# Mutating a nanobody against a STAS/SEC14 domain protein

The target was a STAS/SEC14 domain-containing protein from Cytophagales.

Target sequence: MLPALTTPYCEVYLHLGPAAALEMRWLSYVPSAEFRANVEQALALARRQPLLGWVADDRLLGAVRPRDLDWVLQTVLPAIEAAGVERFALLESQDAINRMTIAGMYEQALPARDFEVRQFMDNNVARAWATGHDQAL

Starting nanobody, numbered sequentially along the chain: QVQLQESGGGLVQPGGSLRLSCAASGFTDSKDGMSWVRQAPGEGREWVSAISSGGLYIYYADSVKGRFTIARDNVKNTLYLLMDSLKSDDTAVYYCARLSPNERRDRYEFIWGQGTQVTVSS

Predicted structure:
């Protein structure tokens, strides 16, 4: 499948199954301005159709600045929820520092959000869950 | 300024158990992830285990899975490492580390403790 968006820093995919999911796959470390610009573009794509799931493929994502993580908490997660997302699939960063900071952000955010966060090691399993394949029965 | 102090190290026979503690002073915020890192003689540092601020996300190195348990008490600002079934390969200085935001540099940085020696020998 071809990505719906490609930049030097990320690929964004729209997956279709029983329901739609958006996948944001980071390819490398990303500076602050580019981080925010790429996330905004993904959010713009997310607003074009109802989504069940969001797949965050952070495996290659480098360190994210504290101010950018705060922006994700205060702005991005609410926007993802507003797009109808109920299933947030996380492929965790291979960098231990990133994994800890991103996990801490989700722990702070979870009480306020209606979506469920699950961790995966395999993209295909994450995509199946995010598109509702477990609900197809 | 945040300071970390490890304790609970010592000499133990193979198969034995130890509990390491890491007391934090000077901070009032439990938002940061914490970890245990060890350094054996003549080797680089190895990530042993990590725990997120709320305890929901926990990491173990393959070499310690099933034998070591990380936990944190955010009321006491204390991090623990329960080590069971210790092997000679576990001999190292064990460091507690707190991942803290640096406001001026807008990045996360580690604050390290002084380390506690664990020696596993017969």
């Amino acid at each position: 499948m071809l990505p719906a968006l490609t930049t030097p820093y990320c690929e964004v995919y729209l997956h279709l199954g029983p329901a739609a999911a958006l996948e944001m796959r980071w390819l490398s470390y990303v500076p602050s301005a580019e981080f925010r610009a790429n996330v905004e573009q993904a959010l713009a794509l997310a607003r074009r159709q109802p989504l069940l799931g969001w797949v965050a493929d952070d495996r290659l994502l480098g360190a994210v600045r504290p101010r950018d993580l705060d922006w994700v908490l205060q702005t991005v997660l609410p926007a993802i929820e507003a797009a109808g997302v109920e299933r947030f699939a996380l492929l965790e960063s291979q960098d231990a520092i990133n994994r800890m900071t991103i996990a801490g952000m989700y722990e702070q955010a979870l009480p306020a959000r209606d979506f469920e966060v699950r961790q995966f090691m395999d993209n295909n399993v994450a995509r199946a869950w995010a598109t509702g394949h477990d609900q197809a029965l | 300024q945040v300071q970390l102090q490890e304790s609970g190290g010592g000499l133990v026979q193979p198969g034995g158990s130890l509990r390491l503690s890491c007391a934090a002073s000077g901070f009032t915020d439990s938002k940061d992830g914490m970890s245990w890192v060890r350094q054996a003689p003549g080797e680089g540092r190895e990530w042993v285990s990590a725990i997120s601020s709320g305890g929901l996300y926990i990491y173990y190195a393959d070499s310690v899975k099933g034998r070591f348990t990380i936990a944190r008490d955010n009321v006491k600002n204390t991090l623990y490492l329960l080590m069971d079934s210790l092997k000679s390969d576990d001999t190292a200085v064990y460091y507690c580390a707190r991942l803290s935001p640096n406001e001026r540099r807008d990045r996360y940085e580690f604050i390290w403790g002084q380390g506690t020696q664990v020696t596993v020998s017969s």

All structures and binding outcomes here were computed, and none were measured.

1. With G55D, predicted binding weakened greatly relative to the starting design, the first incumbent. The backbone of Gly55, in the binder's CDR2 loop, had hydrogen-bonded to target Glu107, and the variant could not be placed reliably. Aspartate may have repelled that glutamate or strained a turn that needed glycine's flexibility.

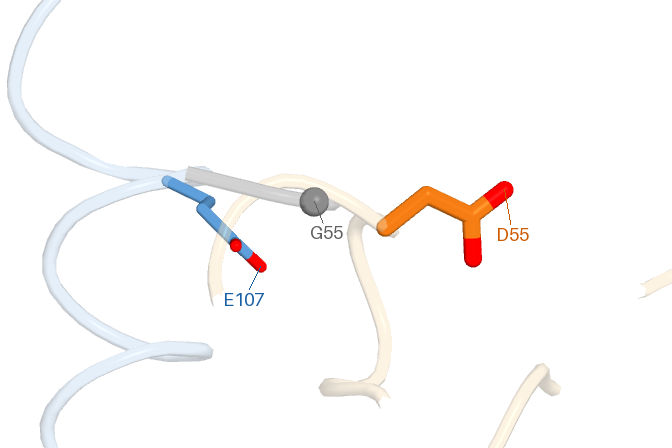
G55D near target Glu107, with old side chains gray, new ones orange and target residues blue. Here and below, any dashes link polar atoms that lie close in one sampled model; the discussion ignores those that don't recur across predictions.

2. D106L was predicted to destabilize the complex severely. In CDR3, Asp106 had rested against target Arg65 and Arg67, forming a salt bridge and a hydrogen bond to the backbone of the latter. A leucine side chain can make neither bond, which may have mattered, but no dependable complex emerged to show the cause.

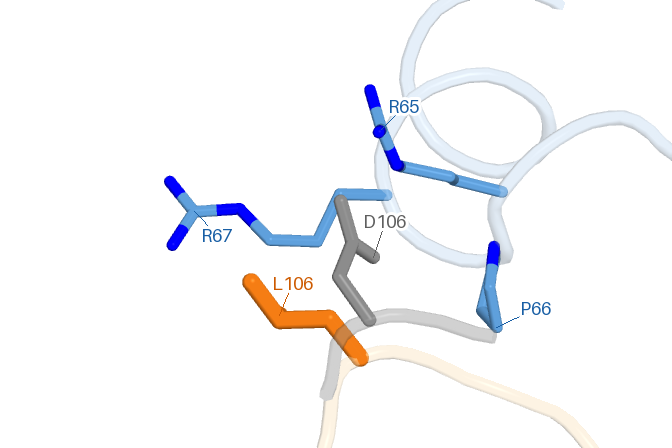
D106L beside target Arg65, Pro66 and Arg67.

3. The effect of S52K on modelled binding was strongly detrimental. Ser52 in CDR2 had hydrogen-bonded to target Glu107, and with lysine the binding mode became uncertain. Despite its complementary charge, lysine was probably too long to fit against the target helix.

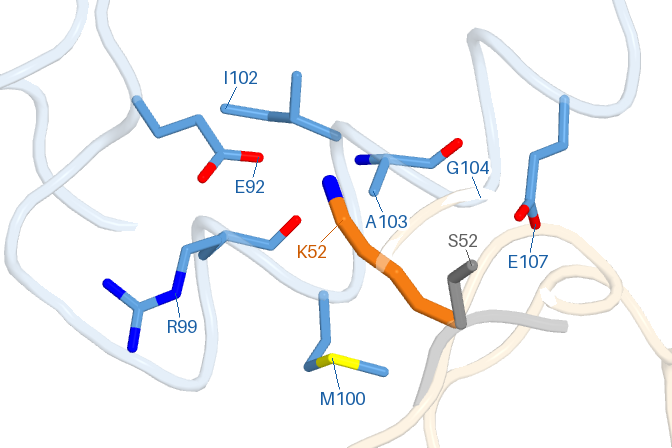
S52K laid onto the earlier pose, near target Met100, Ala103, Gly104 and Glu107.

4. G33I left predicted binding about level with the incumbent. Gly33 in CDR1 had only grazed target Met100, whereas isoleucine packed against it. Elsewhere, binder Glu103 gained a backbone hydrogen bond to target Arg67, while binder Tyr57 lost contact with target Gln119. The mutation was not kept.

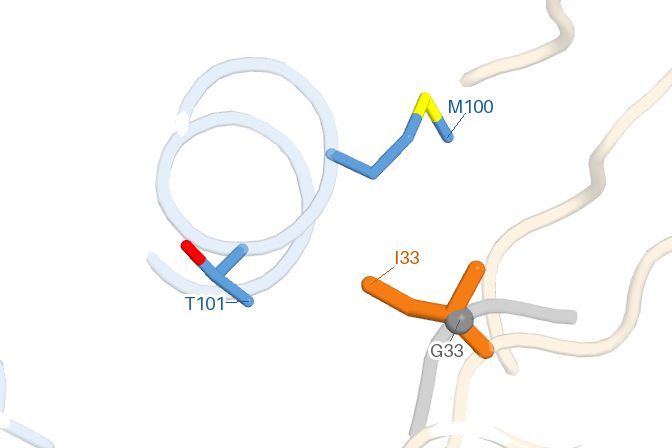
G33I next to target Met100 and Thr101.

5. Y108W greatly stabilized the predicted complex and became the incumbent. Tyr108 in CDR3 had lain against target Pro66, Leu69 and Thr101. Tryptophan kept those contacts, reached target Ile97 and hydrogen-bonded to the backbone of target Val64. Its larger ring likely filled this mostly hydrophobic patch better while offering a well-placed NH donor. Binder Tyr57 also shifted from target Glu107 and Gln119 toward Arg99 and Met100.

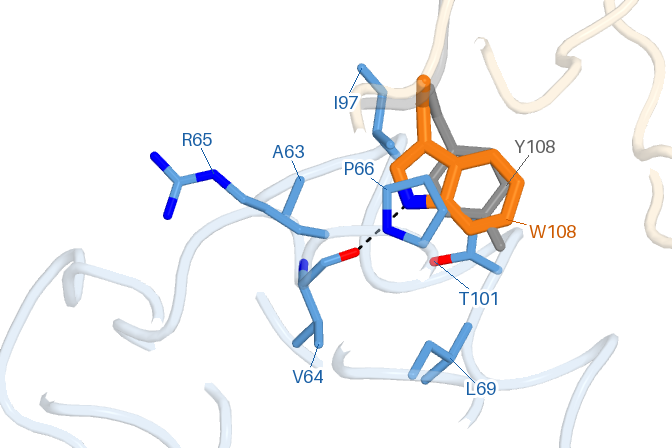
Y108W among target Val64, Pro66, Leu69, Ile97 and Thr101.

6. Y57F+D106N had a detrimental effect on computed binding. Lacking a hydroxyl, Phe57 in CDR2 lost the hydrogen bond to target Arg99 and moved toward target Tyr106, Glu107, Leu110 and Gln119. Binder Asn106 kept the hydrogen bond to the backbone of target Arg67 but lost the salt bridge. Either mutation, or both, could have been responsible.

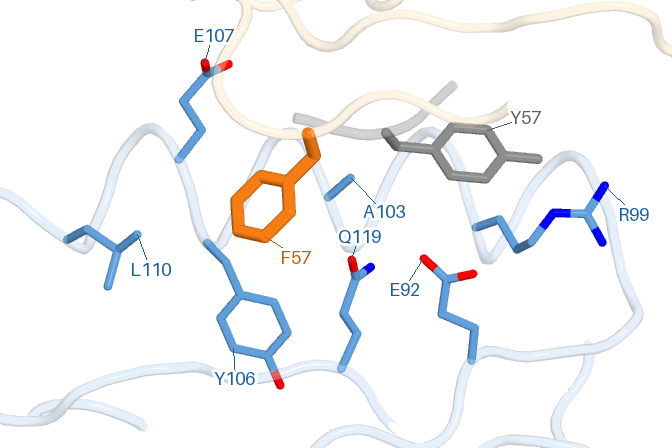
Y57F with target Arg99, Ala103, Tyr106, Glu107, Leu110 and Gln119.

7. With P101R, predicted binding was essentially unchanged, and the incumbent stayed. Arginine preserved this CDR3 position's contact with target Pro66 and added a salt bridge to target Asp70. The cost of ordering and desolvating a long, charged side chain may have offset the new pairing.

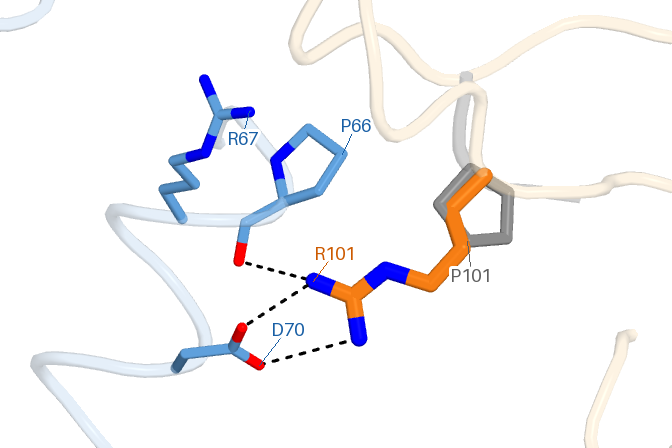
P101R near target Pro66, Arg67 and Asp70.

8. E103A left the modelled complex about as stable as before and was not retained. Glu103 in CDR3 had hydrogen-bonded to target Arg67 through its own backbone, while alanine only brushed that residue. The glutamate side chain apparently contributed little.

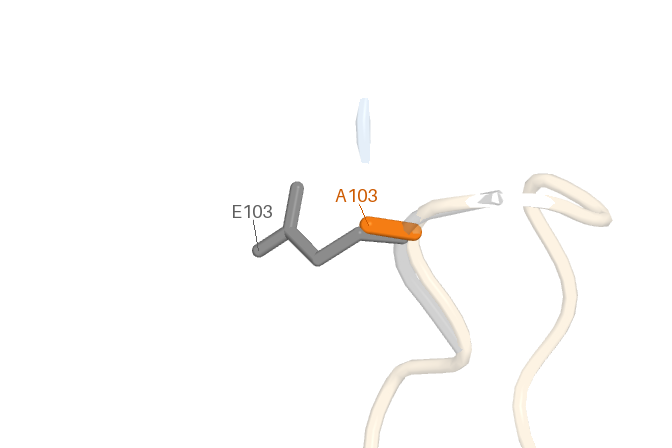
E103A, with no target residue close enough to be drawn.

9. The predicted effect of S52Q on binding was unfavorable. Glutamine pressed against target Ala103, Gly104 and Glu107 but gave up serine's hydrogen bond to Glu107, and binder Tyr57 lost its hold on target Arg99 and Met100. As with lysine, a long side chain seemed a poor match for this position.

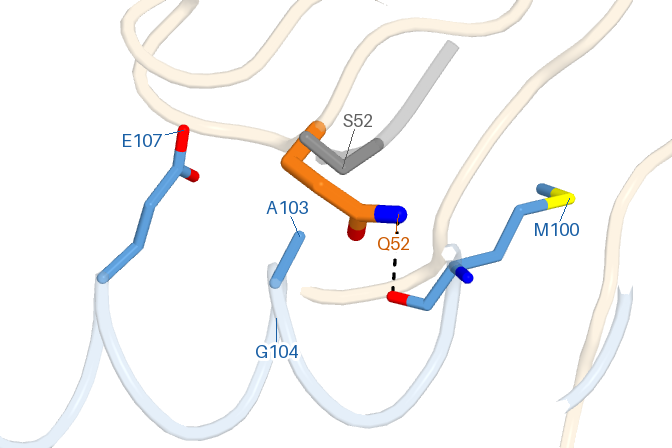
S52Q beside target Met100, Ala103, Gly104 and Glu107.

10. S52T improved predicted binding and joined Y108W in the incumbent. Threonine kept the hydrogen bond to target Glu107 and added packing against target Ala103, plausibly because it retains serine's short reach and hydroxyl while adding one methyl group. Nearby, binder Tyr59 gained a hydrogen bond to target Glu92, and binder Tyr57 swung from target Arg99 and Met100 back to Glu107 and Gln119.

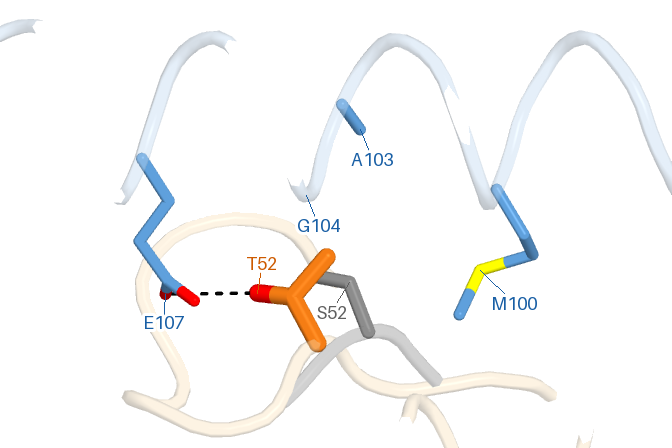
S52T beside target Met100, Ala103, Gly104 and Glu107.

11. S53Y+Y57L sharply destabilized the computed complex. In CDR2, Tyr53 kept the backbone hydrogen bond to target Glu107 but lost the one from serine's side chain. Leu57 touched only target Ala103, where tyrosine had also reached Glu107 and Gln119, and binder Tyr59 let go of target Glu92 and Met100. The loop's grip appeared to loosen, though neither mutation was tested alone.

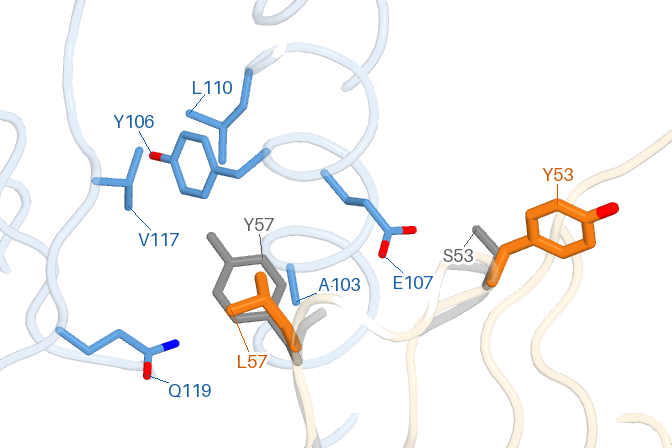
S53Y+Y57L near target Ala103, Tyr106, Glu107 and Gln119.

12. The effect of D106Y+W108L on predicted binding was severely detrimental. The pair removed both the aspartate facing target Arg65 and Arg67 and the tryptophan spanning target Pro66, Leu69, Ile97 and Thr101. No trustworthy arrangement resulted, and this variant alone could not apportion the loss.

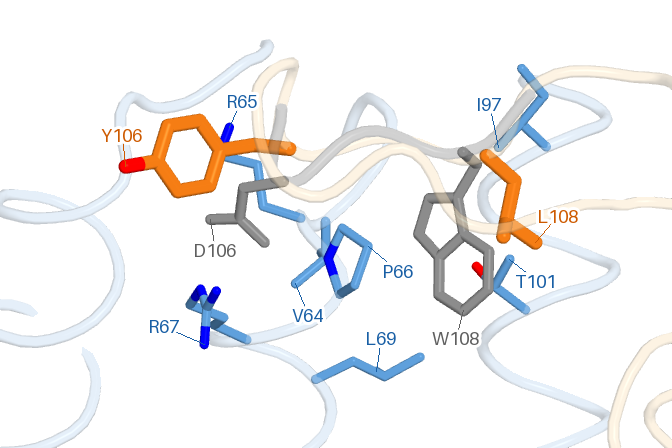
D106Y+W108L laid onto the earlier pose, near target Arg65, Pro66, Arg67, Leu69 and Ile97.

13. With W108L alone, predicted binding fell far below the incumbent's, again without a reliable placement. This mutation was therefore sufficient for a large loss. Leucine is hydrophobic, but it cannot make tryptophan's side-chain hydrogen bond to target Val64 and probably covered less of the patch than either aromatic residue.

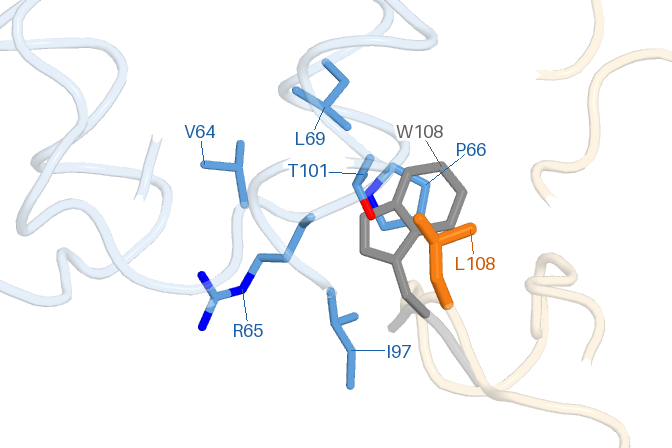
W108L among target Val64, Pro66, Leu69, Ile97 and Thr101.

14. P101Y was predicted to destabilize the complex greatly. Tyrosine kept proline's contact with target Pro66 and even added a hydrogen bond to target Arg65. Across the interface, however, binder Ser53 lost both hydrogen bonds to target Glu107, and binder Tyr57 left target Gln119. Accommodating a rigid ring in CDR3 may have pulled CDR2 out of position.

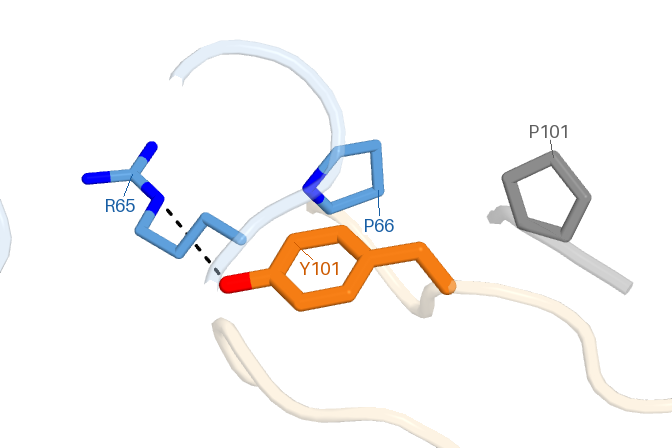
P101Y next to target Arg65 and Pro66.

15. D106W had a roughly neutral effect on modelled binding, so aspartate stayed. Tryptophan still lay against target Arg65 and Arg67 but lost the hydrogen bond to the Arg67 backbone. Binder Arg104 replaced Glu103 as a backbone partner for that target residue. A broad ring against arginines may have compensated in a way leucine could not, so a negative charge did not appear essential here.

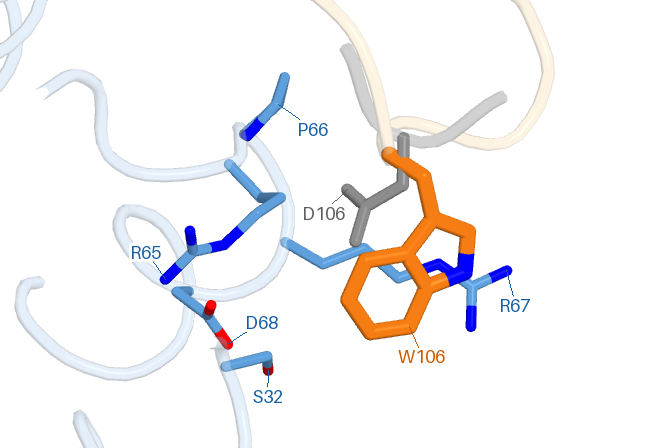
D106W near target Arg65, Pro66, Arg67 and Asp68.

16. G33R left predicted binding far weaker than the incumbent's. Where glycine had scarcely reached target Met100, arginine contacted target Met100, Thr101 and Gly104 and hydrogen-bonded to the backbones of the first two. These added contacts did not explain the loss. Since isoleucine was tolerated, burial of an unpaired charge was one possibility.

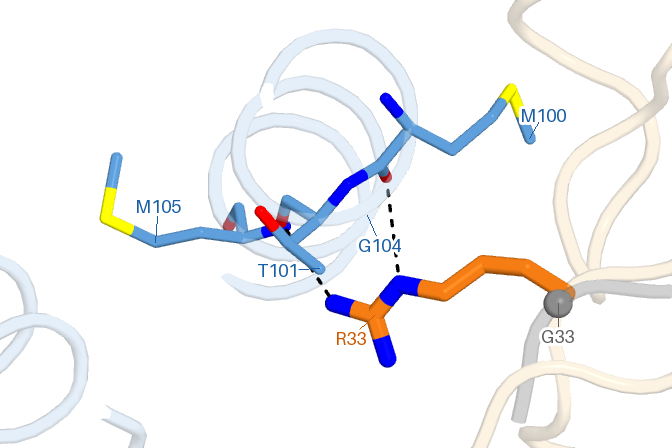
G33R beside target Met100, Thr101, Gly104 and Met105.

17. P101R+F110L stabilized the predicted complex and became the incumbent. Binder Arg101 again touched target Pro66 and paired with target Asp70, now also hydrogen-bonding to the Pro66 backbone. Leu110 in CDR3 kept phenylalanine's contact with target Ile97, while binder Trp108 lost its own. P101R alone had been neutral before S52T was adopted, so the gain may have come from F110L or from the combination.

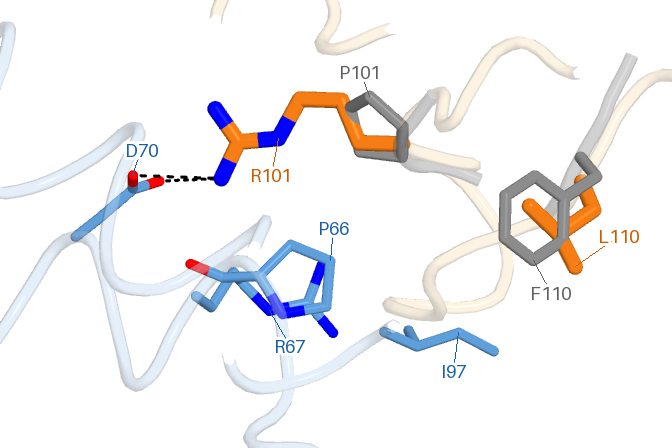
P101R+F110L with target Pro66, Arg67, Asp70 and Ile97.

The best design overall carried S52T+P101R+Y108W+F110L. Its interface was confidently modelled, and its predicted binding ranked far above that of the starting nanobody.

Final sequence: QVQLQESGGGLVQPGGSLRLSCAASGFTDSKDGMSWVRQAPGEGREWVSAITSGGLYIYYADSVKGRFTIARDNVKNTLYLLMDSLKSDDTAVYYCARLSRNERRDRWELIWGQGTQVTVSS

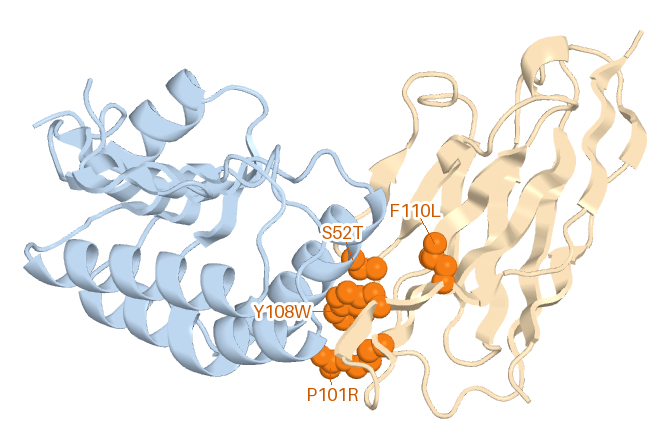
The whole final complex, with the target pale blue, the binder pale orange and side chains that differ from the start as orange spheres.

The predictions favored a binder that held this target in two places. In CDR3, they preferred tryptophan at position 108, covering target Pro66, Leu69 and Thr101 and bonding to the Val64 backbone. Binder Arg101 and Leu110 helped as a pair, facing target Asp70 and Ile97 respectively, and binder position 106 accepted aspartate or tryptophan against target Arg65 and Arg67. In CDR2, the favored arrangement surrounded target Glu107 with hydrogen bonds from binder residues 52 to 56, with threonine at 52, serine at 53 and glycine at 55, while binder Tyr57 and Tyr59 packed alongside.

The binder residues to avoid, by these predictions, were long side chains at 52, aspartate at 55, arginine at 33, tyrosine at 101 and leucine at 106 or 108, along with the pairs S53Y+Y57L and Y57F+D106N. Extra contacts alone were a poor guide: the favored mutations refined the fit while preserving the hydrogen bonds around target Glu107.